# Shaping a minibinder against a PPOX class oxidoreductase

The target is a PPOX class F420-dependent oxidoreductase from a Chloroflexota bacterium: MNLSPELRALLEKKAFGHVITMNPDGSPQVTLVWVDVHNEKPSFNTNTARQKGRNLSRDQRVMMSVQDPDNLGNYALIEGTAQVSTDGAAAQIDHLAQKYSGAAQYRMAPGEVRISVDIDVTRVSGRGPWVA

The starting binder has 83 residues: MTEEERRRIRKALSVITEAQVMRSAGEFWPNSPGVQRAAARVRERAQREIRRLSPLAKRLGVELPDDPDKTFAIALEKLQKLL

Predicted starting complex, target first:
Amino acid sequence: MNLSPELRALLEKKAFGHVITMNPDGSPQVTLVWVDVHNEKPSFNTNTARQKGRNLSRDQRVMMSVQDPDNLGNYALIEGTAQVSTDGAAAQIDHLAQKYSGAAQYRMAPGEVRISVDIDVTRVSGRGPWVA
Amino acid sequence: MTEEERRRIRKALSVITEAQVMRSAGEFWPNSPGVQRAAARVRERAQREIRRLSPLAKRLGVELPDDPDKTFAIALEKLQKLL
């Protein structure tokens, strides 16, 4: 699914995403992430040691909700499958750190391996102009 | 409207949004009892927030719906207009 101009505009704001992944026991893991557009897809960045990264290797189905910080009754709900990659992940997290905190670079912990999670979107729902 | 009242409305918008998101998660992972329990808990929280906020909304000229299954999208729209 192509990224609409309206969803792109939302993801370019300092909005937060709530990412839902599936734990091994069938319970949902919901975590807060910085969001952007990466490879023309809705995207977030994490590391290989986090539970959401392990969850996605087992079940690539992912949901992310993004509330509009300028219109709190509006939110995008993005459904799809995760495309996980290390290529470009360091650049992505540097860009995200600049966007959200103003830092020139993201300061990685020793041994940390960053991954990009680009979402191959199957459905966009919620409330607002990004809903067809 | 006071800052405390604005904060109550913003919180209700968040809880109602979470309920809508988690209902959709229940459809996306339909065979997960854990997701179903999480969706049910958030749905109940959202219903309570709508009931608690209903007197304030009415004083501000807005009637919030009381049918929980059809009302969250309507409640989001109406509460948004108060901000």
């Amino acid at each position: 699914m192509n990224l609409s101009p309206e969803l792109r505009a939302l993801l370019e704001k300092k909005a937060f995403g709530h990412v839902i992944t599936m734990n091994p026991d069938g319970s949902p893991q919901v975590t807060l992430v910085w969001v952007d557009v990466h490879n023309e897809k809705p995207s977030f960045n994490t590391n290989t040691a986090r539970q959401k990264g392990r969850n996605l290797s087992r079940d690539q189905r992912v949901m992310m909700s993004v509330q509009d910080p300028d219109n709190l009754g509006n939110y995008a709900l993005i459904e799809g499958t995760a495309q996980v990659s290390t290529d470009g992940a360091a650049a992505q997290i540097d860009h995200l750190a600049q966007k959200y905190s103003g830092a020139a670079q993201y300061r990685m912990a020793p041994g940390e391996v960053r991954i990009s999670v680009d979402i191959d979107v199957t459905r966009v729902s919620g409330r607002g102009p990004w809903v067809a | 409207m006071t800052e405390e009242e604005r904060r109550r409305i913003r919180k209700a918008l968040s809880v109602i949004t979470e309920a809508q998101v988690m209902r959709s998660a229940g459809e996306f992972w339909p065979n997960s009892p854990g997701v179903q329990r999480a969706a049910a808990r958030v749905r109940e929280r959202a219903q309570r927030e709508i009931r608690r906020l209903s007197p304030l909304a009415k004083r501000l000229g807005v009637e919030l719906p009381d049918d929980p299954d059809k009302t969250f999208a309507i409640a989001l729209e109406k509460l948004q207009k108060l901000l």

The target offers a sheet with nonpolar I20, M22, P28, M63 and L77, charged R61 and E79, and loops carrying L72 and R127. Every structure and binding outcome here is computed, not measured. Each variant makes its swaps in the current lead, initially the starting binder.

## The sheet face

Say we swap S to N at position 24 and R to K at position 45. Gain, loss, or no real change?

Result: No real change is predicted. N24 hydrogen-bonds to target Y75 and settles against M63 and L77, but other helix 1 contacts slip. Position 45 stays off the interface.

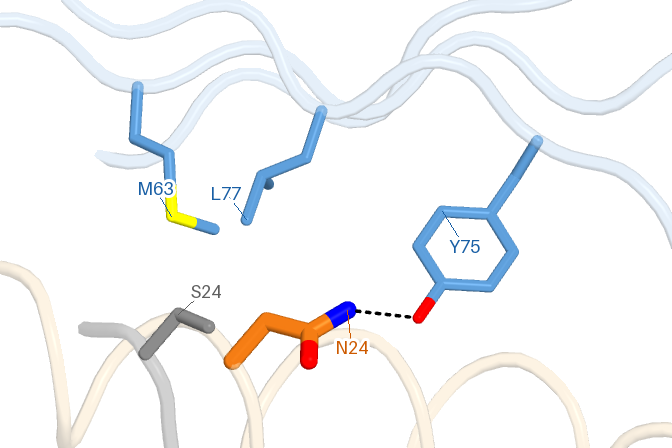
S to N at position 24 beside target M63, Y75 and L77, with the old side chain gray, the new orange and the target blue. Each close-up shows one of several predicted models, with close polar atoms joined by dashes; a bond that most other predictions lack is treated as absent in the text.

Where do Q to R at position 20 and W to F at position 29 belong: stronger, weaker, or unchanged?

Result: Unchanged, as modelled. The smaller ring keeps target I20, M22 and R61 but loses T21, M63 and a hydrogen bond to D59. R20 bonds to the target's L72 backbone, perhaps compensating.

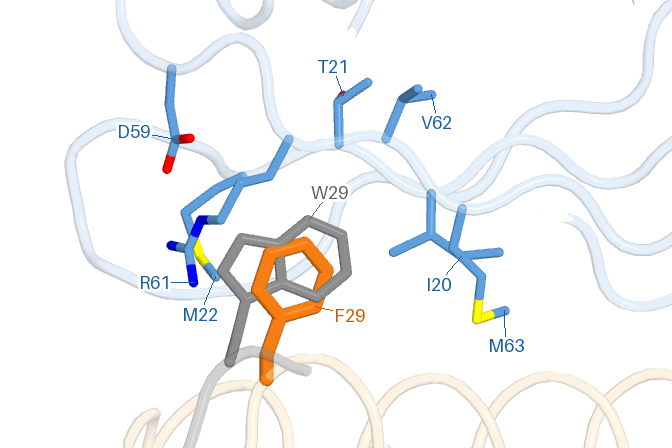
W to F at position 29, with target I20, M22, D59 and R61.

Do F to R at position 28 and L to I at position 76 make a tighter or looser binder?

Result: Neither; predicted affinity is similar. R28 forms a salt bridge with target E79, possibly offset by repulsion from R123. The binder shifts, and I76 trades target R127 for L72 and G73.

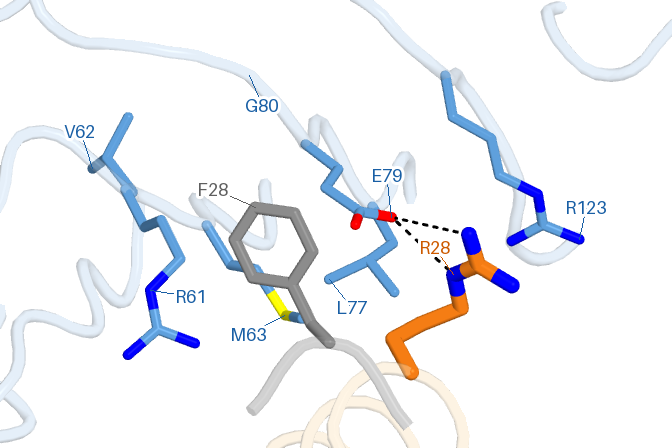
F to R at position 28, with target M63, E79 and R123.

## The target's L72 loop and the binder's aromatic pair

Would R to Q at position 10, L to Y at position 13 and G to A at position 34 bind better or worse?

Result: Far worse, by prediction. Positions 10 and 13 both release target L72, with Y13 turning to target G73, while A34 meets target S27. Uncovering that leucine may be costly.

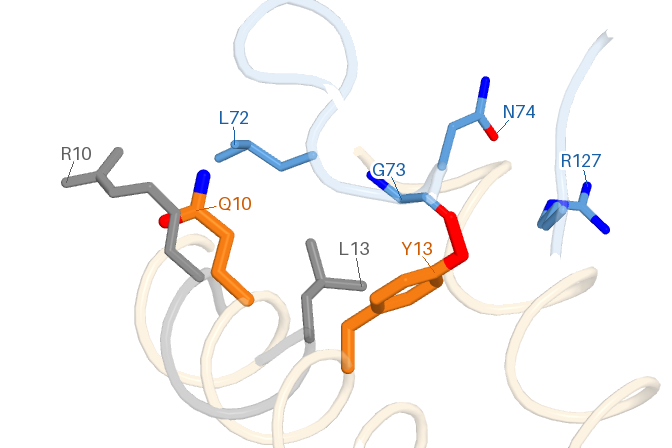
L to Y at position 13 and R to Q at position 10, with target L72 and G73.

With W to F at position 29, L to H at position 60 and A to N at position 73, is the complex more or less stable?

Result: More stable, as computed, and this becomes the current lead. F29 covers target I20, M22, R61 and M63, a largely nonpolar patch suited to its ring. N73 rests on target R127, which alanine only grazed; H60 makes no lasting contact. No swap is tested alone, so none earns individual credit.

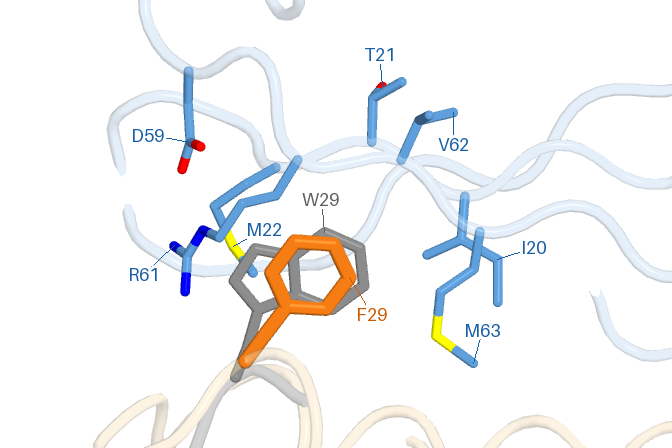
W to F at position 29, with target I20, M22, R61 and M63.

Are R to F at position 10 and S to N at position 14 favourable or unfavourable?

Result: Unfavourable for predicted binding. F10 retains target L72 and N14 bonds to target Q67. Binder Q80 trades target N71 and G73 for R127, but these contacts don't clearly explain the loss.

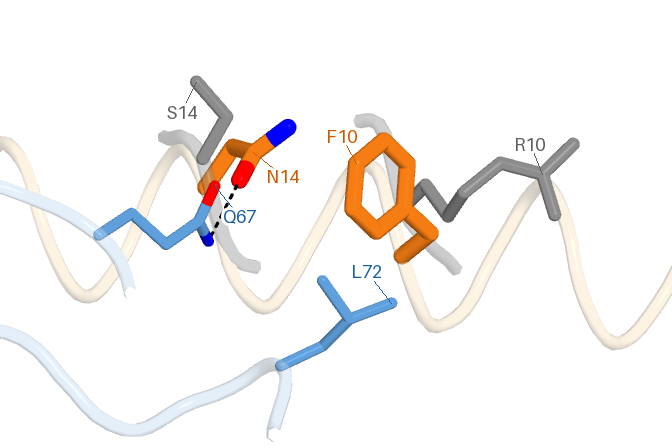
R to F at position 10 and S to N at position 14, with target Q67 and L72.

Suppose we swap Q to E at position 20, F to H at position 28 and V to P at position 35. Gain or loss?

Result: A large predicted loss, with no reliable bound arrangement. The lead's F28 spans target R61, V62, M63, E79 and G80, and its V35 covers target M22 and P28. Both patches may suffer, and proline may distort helix 2.

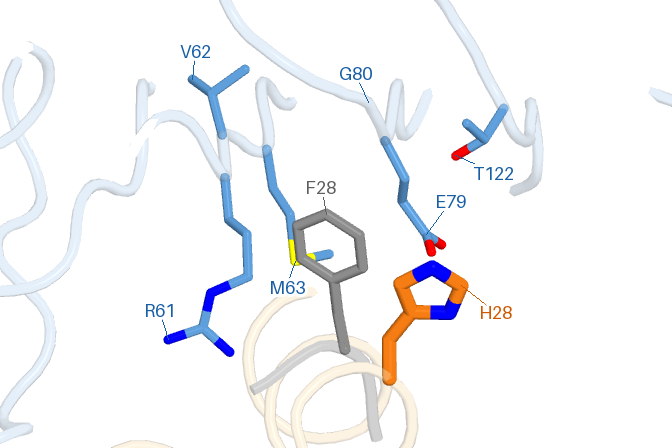
F to H at position 28, with target R61, M63 and E79.

How would you sort F to M at position 28 with F to T at position 29: stronger, weaker, or unchanged?

Result: Much weaker, by prediction, and the binder cannot be placed with confidence. Removing both rings plausibly strips the cover from target R61 and M63.

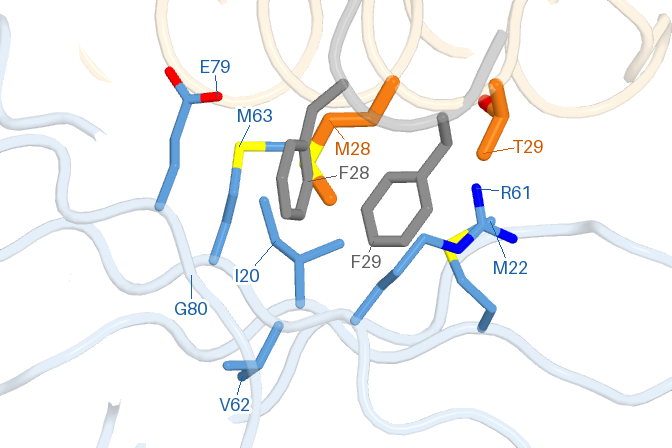
F to M at position 28 and F to T at position 29, with target M22, R61 and M63.

## From target P28 across to R127

Is binding tighter or looser with A to V at position 25, A to M at position 38 and L to I at position 76?

Result: Far looser, as modelled. V25 adds target I20 and M38 leans on target P28, but I76 trades target Y75 for G73, and binder E77 stops resting on target R127. The new shapes may disturb the overall fit.

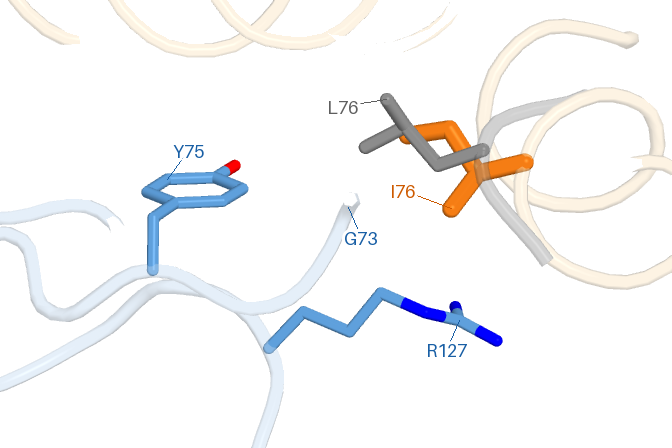
L to I at position 76, with target G73, Y75 and R127.

Would L to N at position 13, T to L at position 17 and F to M at position 29 bind better or worse?

Result: Far worse, by computation. N13 replaces packing against target L72 with hydrogen bonds, L17 adds target Q67, and M29 loses target I20 and M63. The additions apparently cannot repay the lost nonpolar contact.

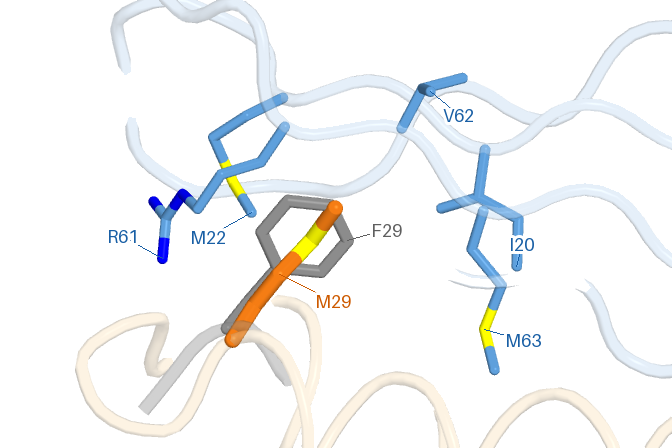
F to M at position 29, with target I20, M22 and M63.

Do S to D at position 32 and A to F at position 38 leave the complex more or less stable?

Result: Much less stable, in the prediction. D32 gains a salt bridge to target R61 and F38 lies against target P28, so the contacts leave this unexplained.

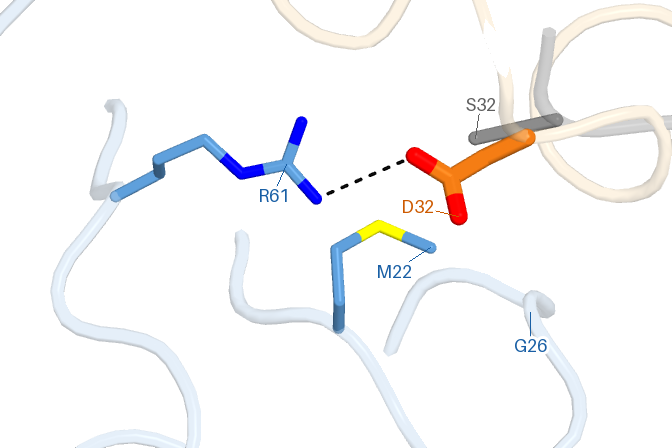
S to D at position 32, with target M22, G26 and R61.

Are R to F at position 10, G to L at position 34 and E to W at position 77 favourable or unfavourable?

Result: Strongly unfavourable, as computed. F10 leaves target L72, and L34 presses against target D25, G26 and S27. W77 forfeits the salt bridge to target R127. Crowding and lost charge pairing could both contribute.

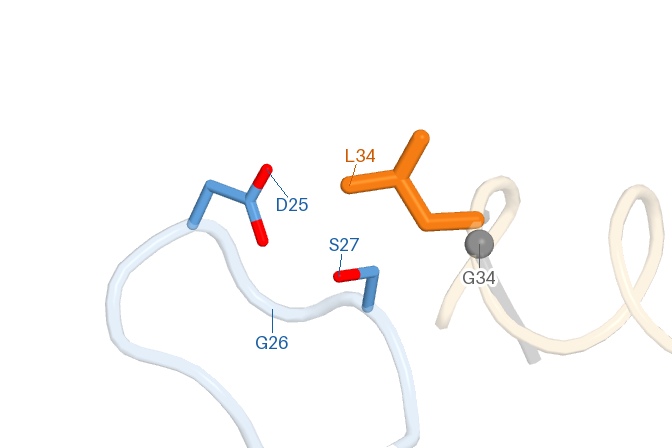
G to L at position 34, with target D25, G26 and S27.

## Around target M63

Say we swap F to A at position 28 and E to G at position 77. Gain, loss, or no real change?

Result: A predicted loss. A28 scarcely reaches target M63 and E79, G77 cannot pair with target R127, and the binder shifts, probably because two footholds disappear together.

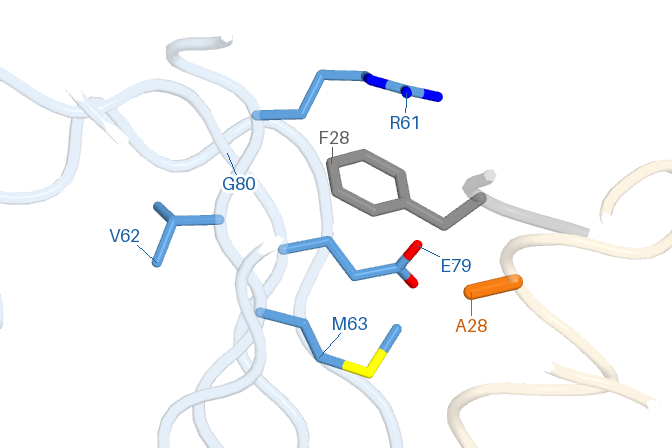
F to A at position 28, with target R61, M63 and E79.

Which bin takes V to L at position 21 with S to Y at position 24: stronger, weaker, or unchanged?

Result: About unchanged, as modelled. Both larger side chains reach more of the target, including M63, while binder A25 loses target M63 and binder L76 loses target R127. Contact seems merely redistributed.

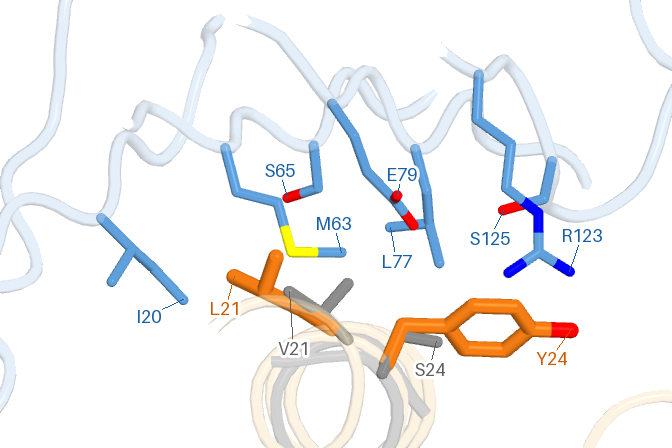
V to L at position 21 and S to Y at position 24, with target M63, L77 and R123.

## The target's D25 to V30 edge and the adjoining sheet

Do A to R at position 38 and T to K at position 71 make a tighter or looser binder?

Result: Tighter, by prediction, and this becomes the current lead. Alanine only brushed target P28; R38 lies along target P28 and V30. K71 has no lasting contact, so arginine's reach is the likelier cause, though not tested alone.

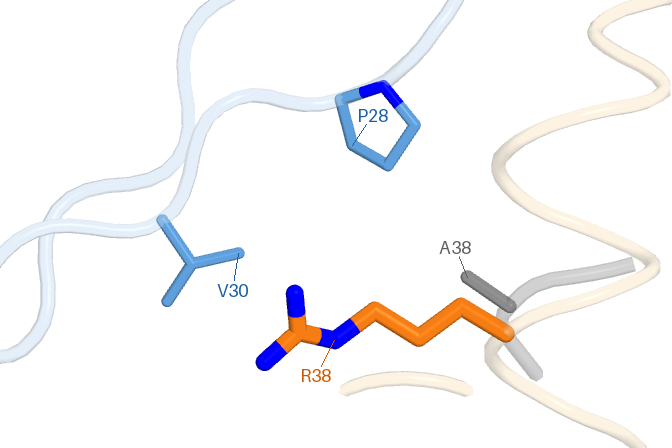
A to R at position 38, with target P28 and V30.

Would F to Q at position 29 and S to N at position 32 bind better or worse?

Result: Far worse, as computed, with no dependable placement. Polar glutamine probably suits target I20, M22 and M63 poorly, and serine's hydrogen bond to the target's G26 backbone may also be missed.

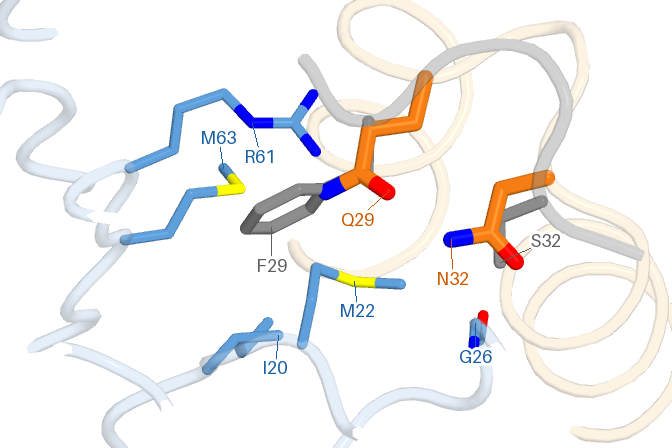
F to Q at position 29 and S to N at position 32, overlaid on the lead's pose, with target I20, M22 and G26.

With E to M at position 18, S to N at position 24 and R to K at position 45, is the complex more or less stable?

Result: About equally stable, in the prediction. M18 finds target H18 and N24 meets target L77, contacts that seem to add little. K45 stays clear.

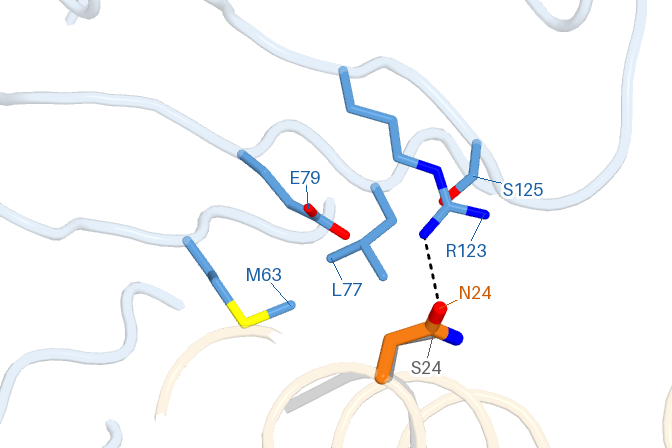
S to N at position 24, with target M63 and L77.

Are L to F at position 13, E to L at position 27 and G to K at position 34 favourable or unfavourable?

Result: Unfavourable, as modelled. F13 keeps target L72, L27 makes no lasting contact, and K34 forms a salt bridge with target D25. Several helix 1 contacts rearrange, which may outweigh that bridge.

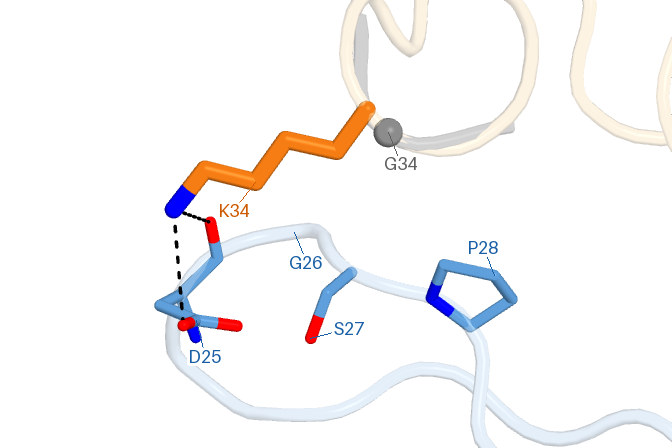
G to K at position 34, with target D25, G26 and S27.

## The whole interface

The best design carries W to F at position 29, A to R at position 38, L to H at position 60, T to K at position 71 and A to N at position 73: MTEEERRRIRKALSVITEAQVMRSAGEFFPNSPGVQRRAARVRERAQREIRRLSPLAKRHGVELPDDPDKKFNIALEKLQKLL

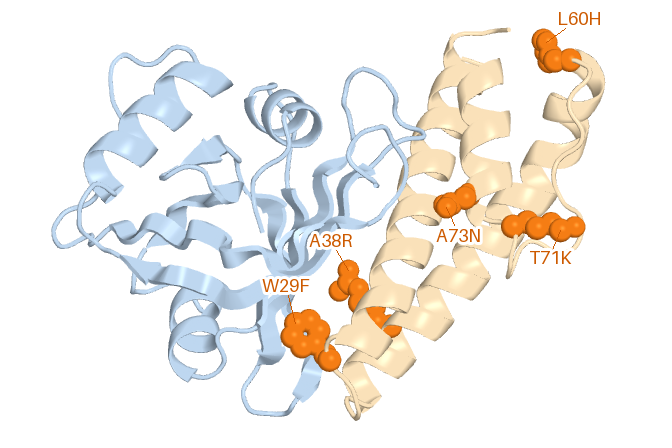
The final complex, with the target pale blue, the binder pale orange and the changed side chains as orange spheres.

What does this target want? The predictions favour aromatic rings at binder positions 28 and 29, over target I20, M22, R61 and M63. Phenylalanine or tryptophan serves at 29, while 28 also tolerates arginine in one variant. They favour keeping binder L13 on target L72, a nonpolar side chain at 21 on the sheet, and binder E77 paired with target R127. Binder R38 along target P28 and V30, and binder N73 beside target R127, each accompany a predicted gain.

They disfavour variants that remove the ring at 29, enlarge binder G34, or replace binder R10, L13, S32 or E77, although such swaps always come with others, leaving individual blame uncertain. A new hydrogen bond or salt bridge does not guarantee better predicted binding; both gains come with the existing packing largely preserved.